Residue replacements in a nanobody designed against a DUF1871 family protein

The target was a DUF1871 family protein from Actinomycetes.

Target sequence: MLPVESIRLLLNEWDPIGVADSVDDEYDCLVWPLLSRLRAGADVDGIRKYLRHEMSDHFGLDSDVDGIAERLVSWWGSR

Starting nanobody, numbered sequentially along the chain: EVQLVESGGGLVQPGGSLRLSCAASGFTFSSSEMSWVRQAPGKGLEWIGRILKVGIPVYNPSLKSLVTISRDNSKNTLYLQMNSLRAEDTATYYCATERYDDYYPPTSYWGQGTTVTVSS

Computed backbone of the complex, before any changes:
């Protein structure tokens, strides 16, 4: 499985908008920026900061990003 | 080939309203996130808002009360309705989209822009 496919899966499981049953690519705009940050060695705090910014600016949501940030970093370390 | 063509710009008096259009071709419009961005003369780019693939609009909080973004998938057209226009809304207005790919970083596509001038 490509890294981008794994990231998309994790994002769709999180599904902060609640649209994953209708649309499986709503969060694709986050996939490559997240992959780039993980490749650069971002830790949980770095991923959390990026996601908090994108949730507010891109999606207009005030969502809890701690869980998904931890899952992304953990997945990256174990692959 | 992806093409985005904005139209509907022109001269408008303060307090007026204007609807801009963005005609899209060369990609599956109905499954694409679309954005509006503007650039005032001598200024940087200012994001106006976007409409998500699922159809939910998201706005720059500073502009939320003044603009409405909508789409008509049957016409492959994105719209920007602007109300209560002010001199500071004078700008070139662009629509944009980003094409996602599993194997390559996404590519951004922009229209040529349409100019709105708000002047008495």
């Amino acid at each position: 499985m490509l890294p981008v496919e794994s990231i998309r899966l994790l994002l769709n499981e999180w599904d902060p908008i609640g649209v994953a049953d209708s649309v499986d690519d709503e969060y694709d705009c986050l996939v490559w920026p997240l992959l780039s940050r993980l490749r650069a060695g971002a830790d949980v705090d770095g991923i959390r900061k990026y996601l908090r910014h994108e949730m507010s600016d891109h999606f207009g949501l005030d969502s809890d990003v701690d869980g998904i940030a931890e899952r992304l970093v953990s997945w990256w370390g174990s692959r | 080939e992806v093409q985005l063509v904005e139209s509907g710009g022109g001269l408008v008096q303060p307090g007026g309203s204007l609807r801009l259009s963005c005609a899209a071709s060369g990609f599956t419009f109905s499954s694409s996130e679309m954005s509006w961005v503007r650039q005032a003369p001598g200024k940087g780019l200012e994001w106006i808002g976007r409409i998500l693939k699922v159809g939910i609009p998201v706005y720059n909080p500073s502009l939320k009360s003044l603009v409405t973004i909508s789409r008509d998938n049957s016409k492959n057209t994105l719209y920007l309705q602007m109300n209560s226009l002010r001199a500071e809304d004078t700008a070139t207005y662009y629509c944009a989209t980003e094409r996602y790919d599993d194997y390559y970083p996404p590519t951004s596509y922009w229209g040529q822009g349409t100019t709105v001038t708000v002047s008495s």

Every structure and outcome described here was predicted by computation, and none was measured.

Round 1. The predicted affinity conferred by R50N fell far below that of the parent sequence, the best design so far. In the binder's CDR2, R50 had hydrogen-bonded to the backbone of target D57 and H58 and rested against H58. The variant could not be placed reliably on the target. Asparagine was probably too short to reach the same backbone groups, and R50 was retained.

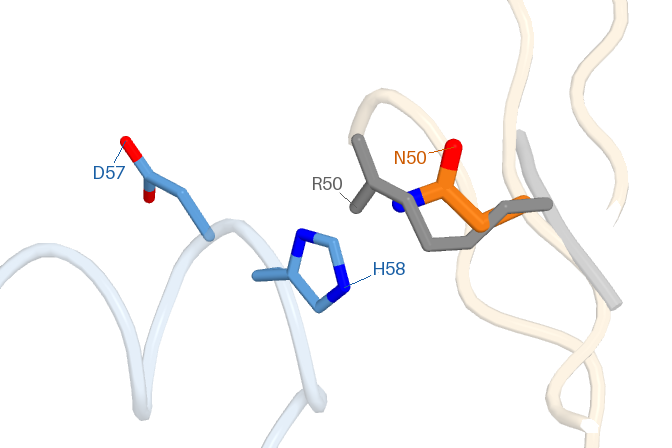
R50N near target D57 and H58, with the old side chain in gray, the new one in orange and target residues in blue. Throughout, dashed lines are the polar contacts of just the one model drawn; the text goes by what most predictions agree on, which may be fewer bonds.

Round 2. Y104I+P105Y was unfavorable for predicted binding. Both CDR3 residues had engaged target W32, Y104 through a backbone hydrogen bond and P105 through packing. No dependable model of the new complex emerged, so the loss could not be traced to a particular contact or to either replacement. Both were discarded.

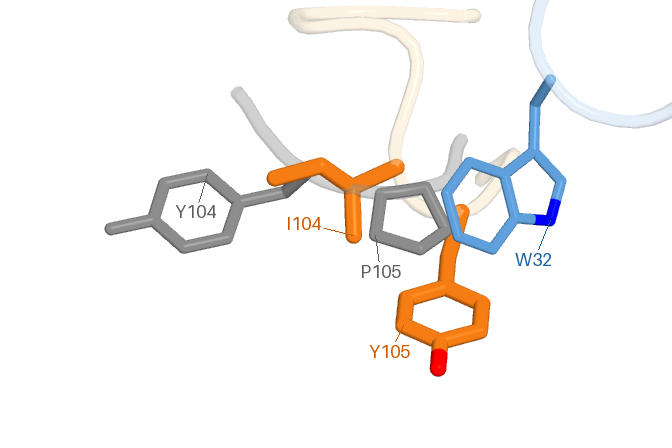
Y104I+P105Y beside target W32.

Round 3. Engineered into the parent sequence, E33Q tightened modelled binding and was carried forward. In CDR1, E33 had packed against and hydrogen-bonded to target H58, but its negative charge lay near that of target E26. Glutamine kept the bond to H58 and added hydrogen bonds to the side chain and backbone of E26. A neutral amide of similar size had plausibly turned a repulsion into an attraction.

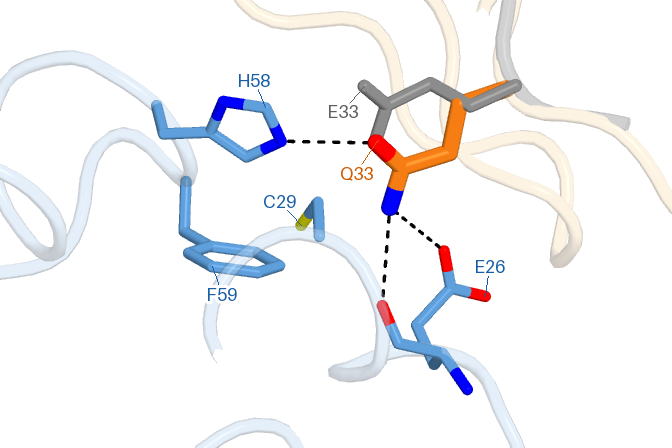
E33Q among target E26, C29, H58 and F59.

Round 4. The Y103W variant was predicted to bind more tightly than the parent sequence, and took its place. In CDR3, Y103 had leaned on target L2. Tryptophan reached target L2, V4 and L35, and its backbone hydrogen-bonded to target W32. The wider nonpolar coverage may have outweighed the loss of binder Y100's packing against target D28 and binder D101's backbone bond to W32. Binder D102 also ceased to lie near the like charge of target E5.

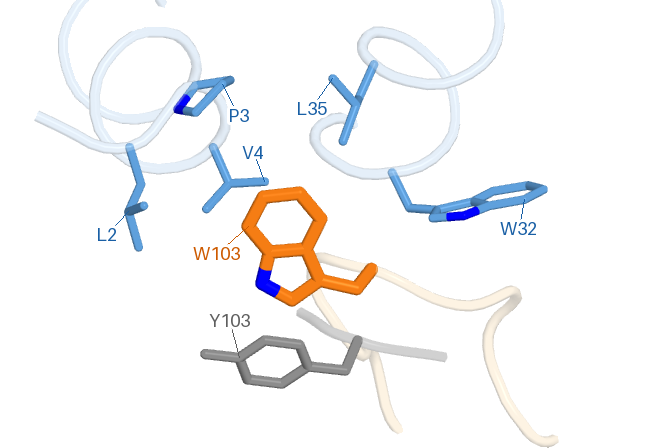
Y103W with target L2, V4, W32 and L35, the old binder superimposed on the new pose.

Round 5. Evaluation of Q33E+P105R suggested better binding, and both replacements entered the parent sequence. Binder position 33 returned to glutamate, exchanging its hydrogen bonds to target E26 for the earlier charge conflict, while R105 lay against target W32 as proline had. Nearby, binder W103 traded its backbone bond to W32 for packing, and binder Y104 gained contact with target V4 and a hydrogen bond to target R8. Binder D102 lost its contact with V4 and its salt bridge to R8. This round alone could not divide the credit between the replacements.

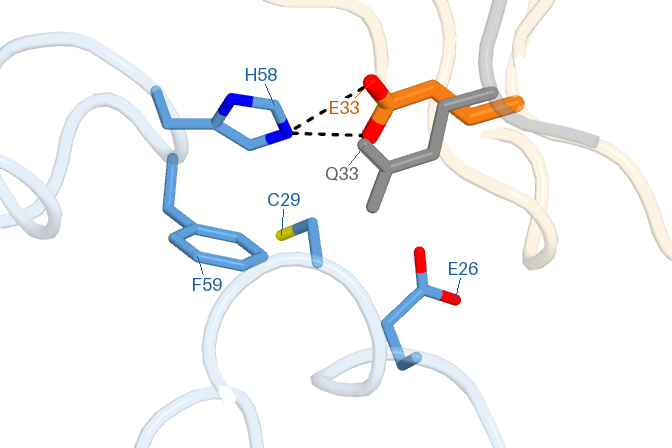
Q33E among target E26, C29, H58 and F59.

Round 6. The computed affinity with L52F trailed that of the parent sequence by a wide margin. In CDR2, L52 had packed against target F59. Phenylalanine also touched target I17 and E26, but its neighbors suffered: binder E33 lost packing with target H58, binder K53 its backbone bond to E26, and binder V54 its contact with target V19. The larger ring seemed to crowd the site, and leucine stayed.

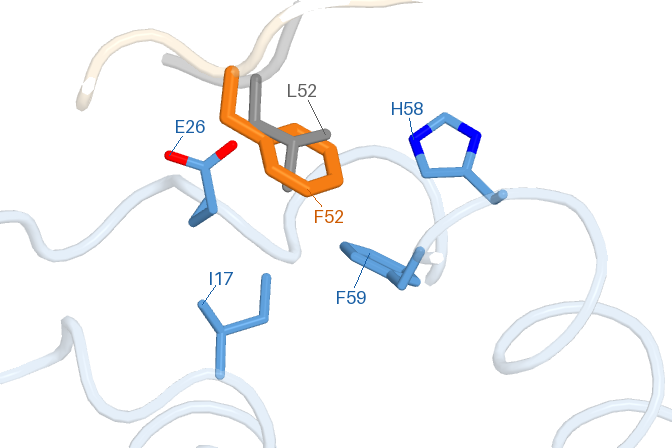
L52F with target I17, E26, H58 and F59.

Round 7. R105P was predicted to be strongly unfavorable for binding and was rejected. Arginine had rested on target W32, whereas the proline variant had no trustworthy placement. Because this reversion changed only binder position 105, it showed that the predictions preferred arginine to proline when E33 was present, pointing to P105R as the useful part of round 5.

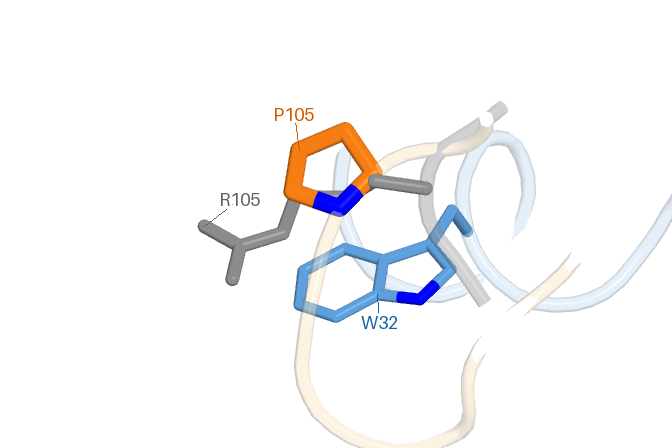
R105P beside target W32.

Round 8. Introduced into the parent sequence, R105L greatly loosened modelled binding. Leucine still lay against target W32, but binder W103 lost its packing with target V4 and W32. Merely touching W32 was evidently not enough. Arginine, whose flat, positively charged end can stack on aromatic rings, may also have helped position the surrounding loop, and it was kept.

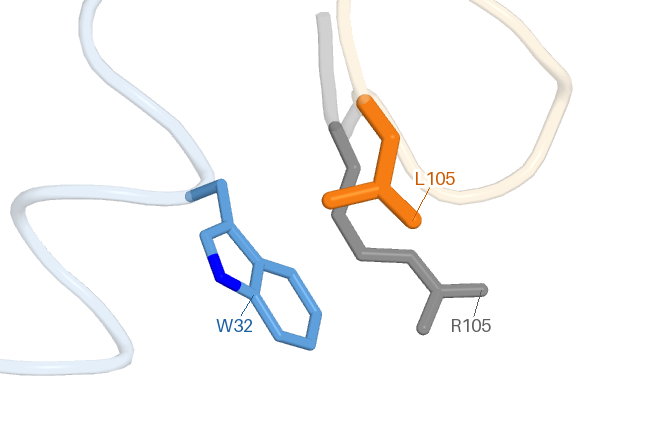
R105L beside target W32.

Round 9. The L52N variant was expected to bind far less tightly than the parent sequence and was set aside. Asparagine left target F59 to contact and hydrogen-bond with target E26. Binder E33 lost its hold on target H58, and binder R50 its bond to the backbone of target D57. New contacts from binder W47 and R50 to H58, and from binder K53 to target V23, did not compensate. A polar amide appeared a poor substitute for leucine beside an aromatic ring.

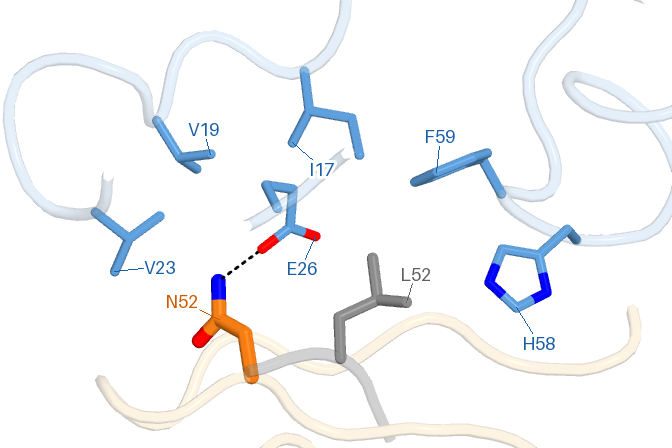
L52N with target I17, V19, V23, E26, H58 and F59.

Round 10. Calculations on F29V suggested better binding, and the replacement was adopted. Neither phenylalanine nor valine at this CDR1 position made lasting contact with the target, so the contacts did not explain the gain. An indirect effect on the shape of the loop was possible but was not demonstrated.

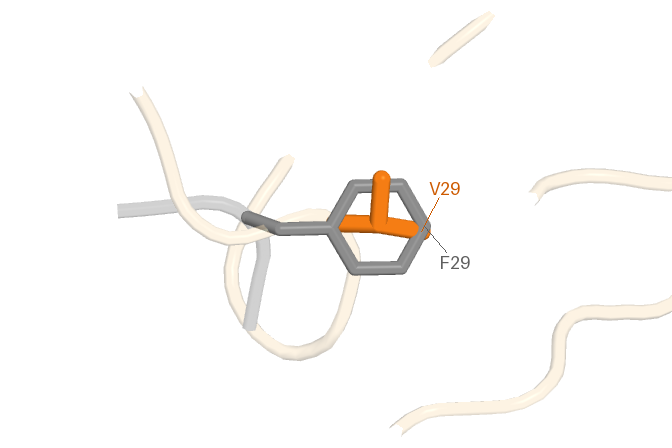
F29V in the binder, with no target residue near enough to be drawn.

Round 11. The predicted affinity conferred by V58R lay far below that of the parent sequence. In the binder's CDR2, V58 had packed against target F59. Arginine preserved that contact and added a hydrogen bond to the F59 backbone, so the contacts offered no clear reason for the loss. Confining a long, charged side chain may have cost more than the bond returned, and valine remained.

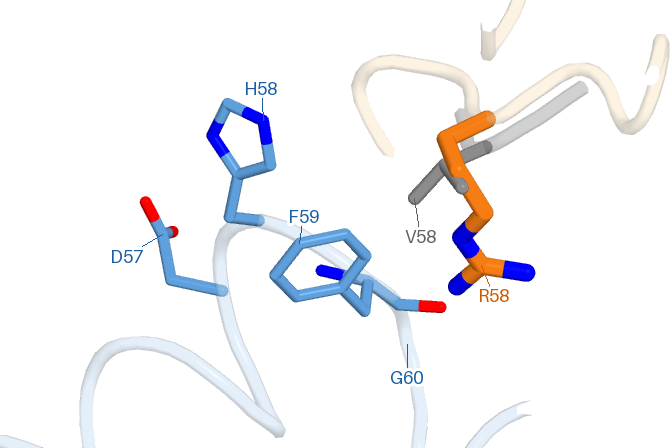
V58R near target D57, H58, F59 and G60.

Round 12. V58Y was highly unfavorable for computed binding and was dropped. Tyrosine packed against target F59 and G60 and hydrogen-bonded to the F59 backbone. Binder L52 gained contact with target E26, but binder R50 lost its bond to the backbone of target D57. Together with round 11, this suggested that binder position 58 suited a compact side chain, even when a larger one could make additional contacts.

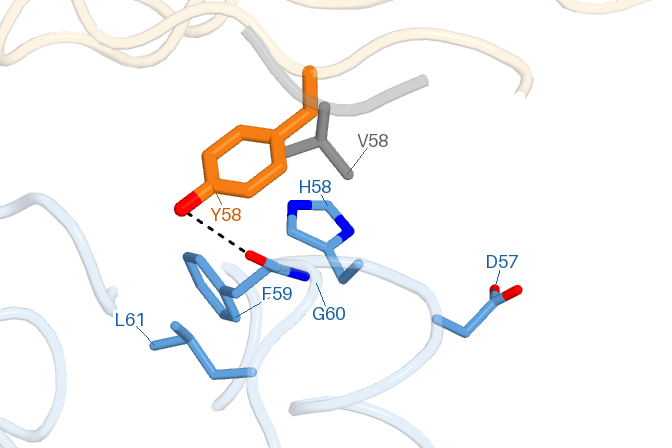
V58Y near target D57, H58, F59, G60 and L61.

Round 13. Built into the parent sequence, E33Y+L52F sharply weakened predicted binding, and neither replacement was kept. Binder E33 and L52 had contacted adjacent target residues, H58 and F59, and the variant yielded no reliable binding arrangement. Aromatic rings at both positions may have overfilled this region. Since L52F had already fared badly alone, the effect of E33Y remained unknown.

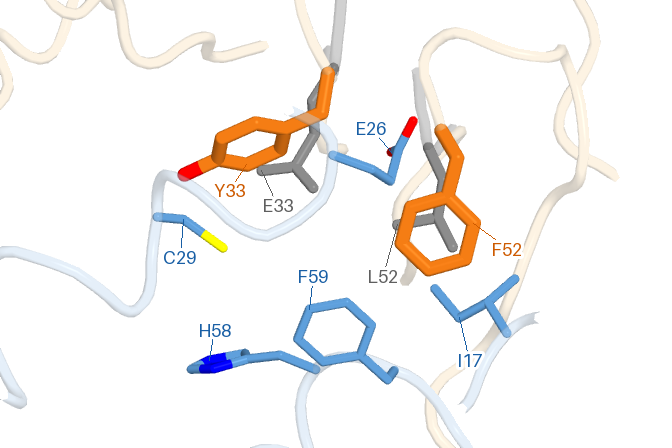
E33Y+L52F with target I17, E26, C29, H58 and F59.

Round 14. The single L52F variant, now in the presence of V29, was predicted to bind far less tightly than the parent sequence. Phenylalanine again reached target I17 and E26 as well as F59, but this time no neighboring contacts disappeared. The losses seen in round 6 were therefore unlikely to be the whole explanation. The ring itself may have fitted poorly beside charged E26, and leucine was again retained.

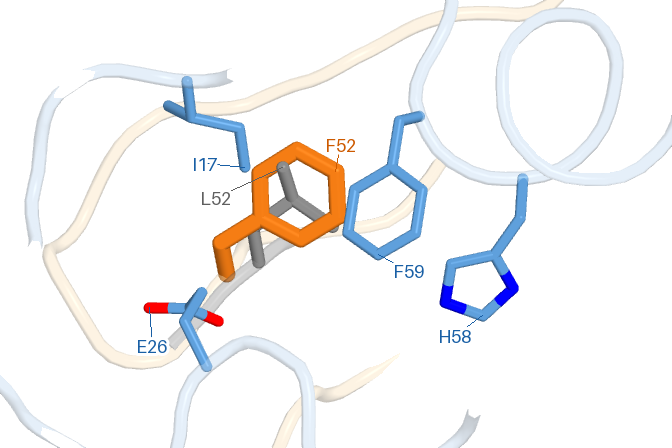
L52F beside target I17, E26, H58 and F59.

Round 15. Modelling R50T suggested much poorer binding, so arginine stayed. Threonine made no persistent contact with the target, forfeiting the hydrogen bonds to the backbone of target D57 and H58 and the packing against H58. As in round 1, a short polar side chain apparently could not span the distance that arginine covered.

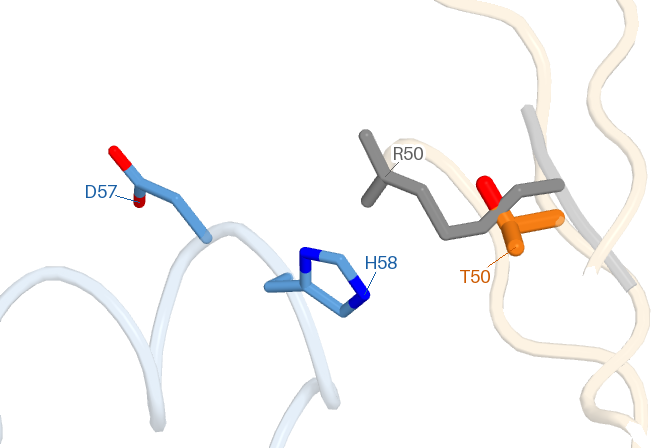
R50T near target D57 and H58.

Round 16. The computed affinity with W103I fell far short of that of the parent sequence. Binder W103 had spread across target L2, V4 and W32, whereas isoleucine only grazed V4 and W32. This nonpolar patch seemed to reward a broad aromatic surface, consistent with the earlier advantage of tryptophan over the smaller tyrosine. Tryptophan was kept.

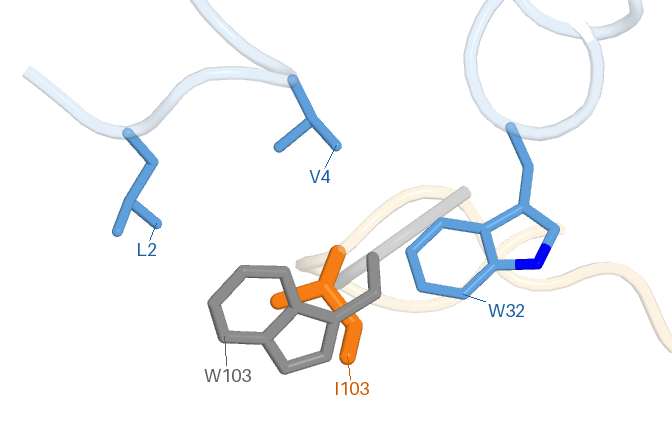
W103I with target L2, V4 and W32.

Round 17. E33A was unfavorable for predicted binding and was not adopted. Alanine removed the like charge near target E26, but it gave up the hydrogen bond to target H58 and scarcely reached that residue. Binder W103 also lost contact with target V4. Glutamine in round 3 had removed the charge while keeping the bond, so engaging H58 probably mattered more than relieving the repulsion.

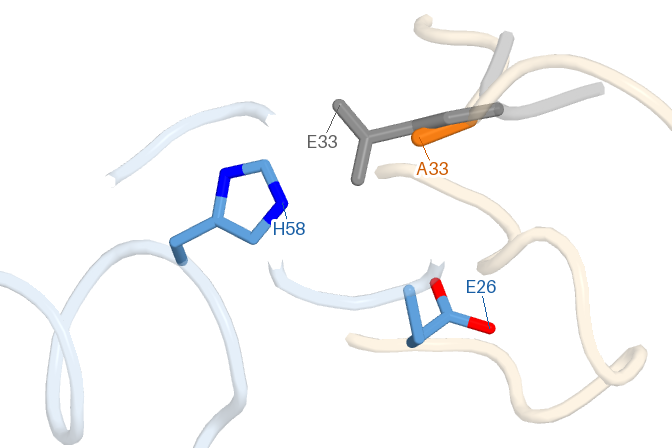
E33A near target E26 and H58.

Round 18. Placed in the parent sequence, Y104I greatly loosened modelled binding. By this stage, binder Y104 packed against target V4, E5, R8, D28 and V31 and hydrogen-bonded to E5 and R8. Isoleucine held no stable contact. Binder W103 picked up R8, D28 and V31 but left target W32. Tyrosine, with both a ring and a hydroxyl group, appeared better matched to this partly charged helical surface and was retained.

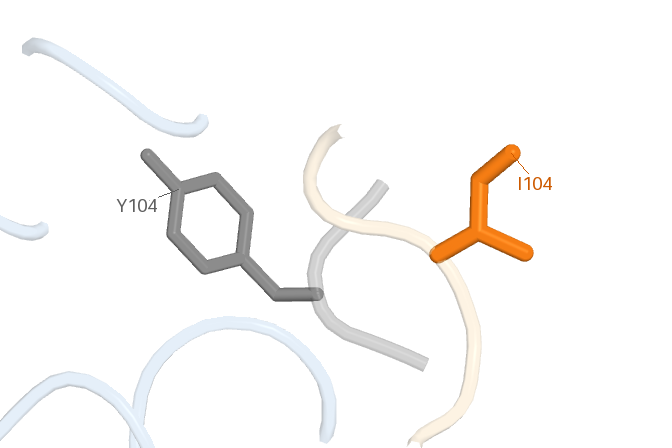
Y104I, with the old binder superimposed on the new pose and no target residue near enough to be drawn.

Round 19. The V54E variant was predicted to bind far less tightly than the parent sequence and was rejected. In CDR2, V54 had nestled against target V19 and V23 while its backbone hydrogen-bonded to target E26. Glutamate kept that bond and the V19 contact but lost V23. A carboxylate was probably ill suited to a nonpolar spot in a target loop that also carried acidic D25 and E26.

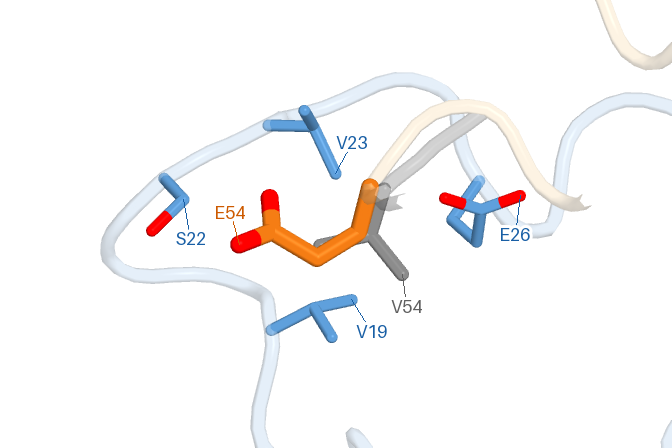
V54E with target V19, S22, V23 and E26.

The best design overall carried F29V+Y103W+P105R. It was predicted to bind far better than the starting nanobody, and its interface was modelled with confidence.

Final sequence: EVQLVESGGGLVQPGGSLRLSCAASGFTVSSSEMSWVRQAPGKGLEWIGRILKVGIPVYNPSLKSLVTISRDNSKNTLYLQMNSLRAEDTATYYCATERYDDWYRPTSYWGQGTTVTVSS

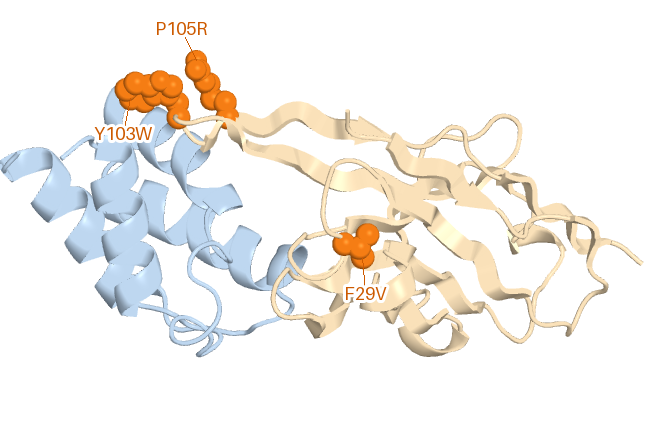
The whole final complex, with the target in pale blue, the binder in pale orange and the side chains that differ from the start as orange spheres.

Against the target's N-terminal region and the helix bearing W32, the predictions favored large CDR3 side chains with flat surfaces. Binder W103 covered target L2, V4 and W32, binder Y104 combined packing with hydrogen bonds to target E5 and R8, and binder R105 lay against W32. The aliphatic replacements tried at these positions all fared far worse.

In CDR2, the predictions favored a long hydrogen-bond donor, R50, for the backbone of target D57 and H58. They also favored modest nonpolar side chains, with binder L52 and V58 against target F59 and binder V54 against target V19 and V23. Binder K53, which formed a salt bridge with target D25, and binder Y100, which touched target C29 from CDR3, were never varied. In CDR1, position 33 did best with a side chain able to hydrogen-bond to target H58, although glutamine was never tested alongside R105. Valine was preferred to phenylalanine at binder position 29, for reasons the contacts did not reveal.

The predictions argued against shortening binder residues 33 and 50, removing the rings at 103 and 104, putting an aromatic or polar group at 52, enlarging 58, or placing a negative charge at 54. Around target F59 in particular, they favored a compact nonpolar fit over additional contacts.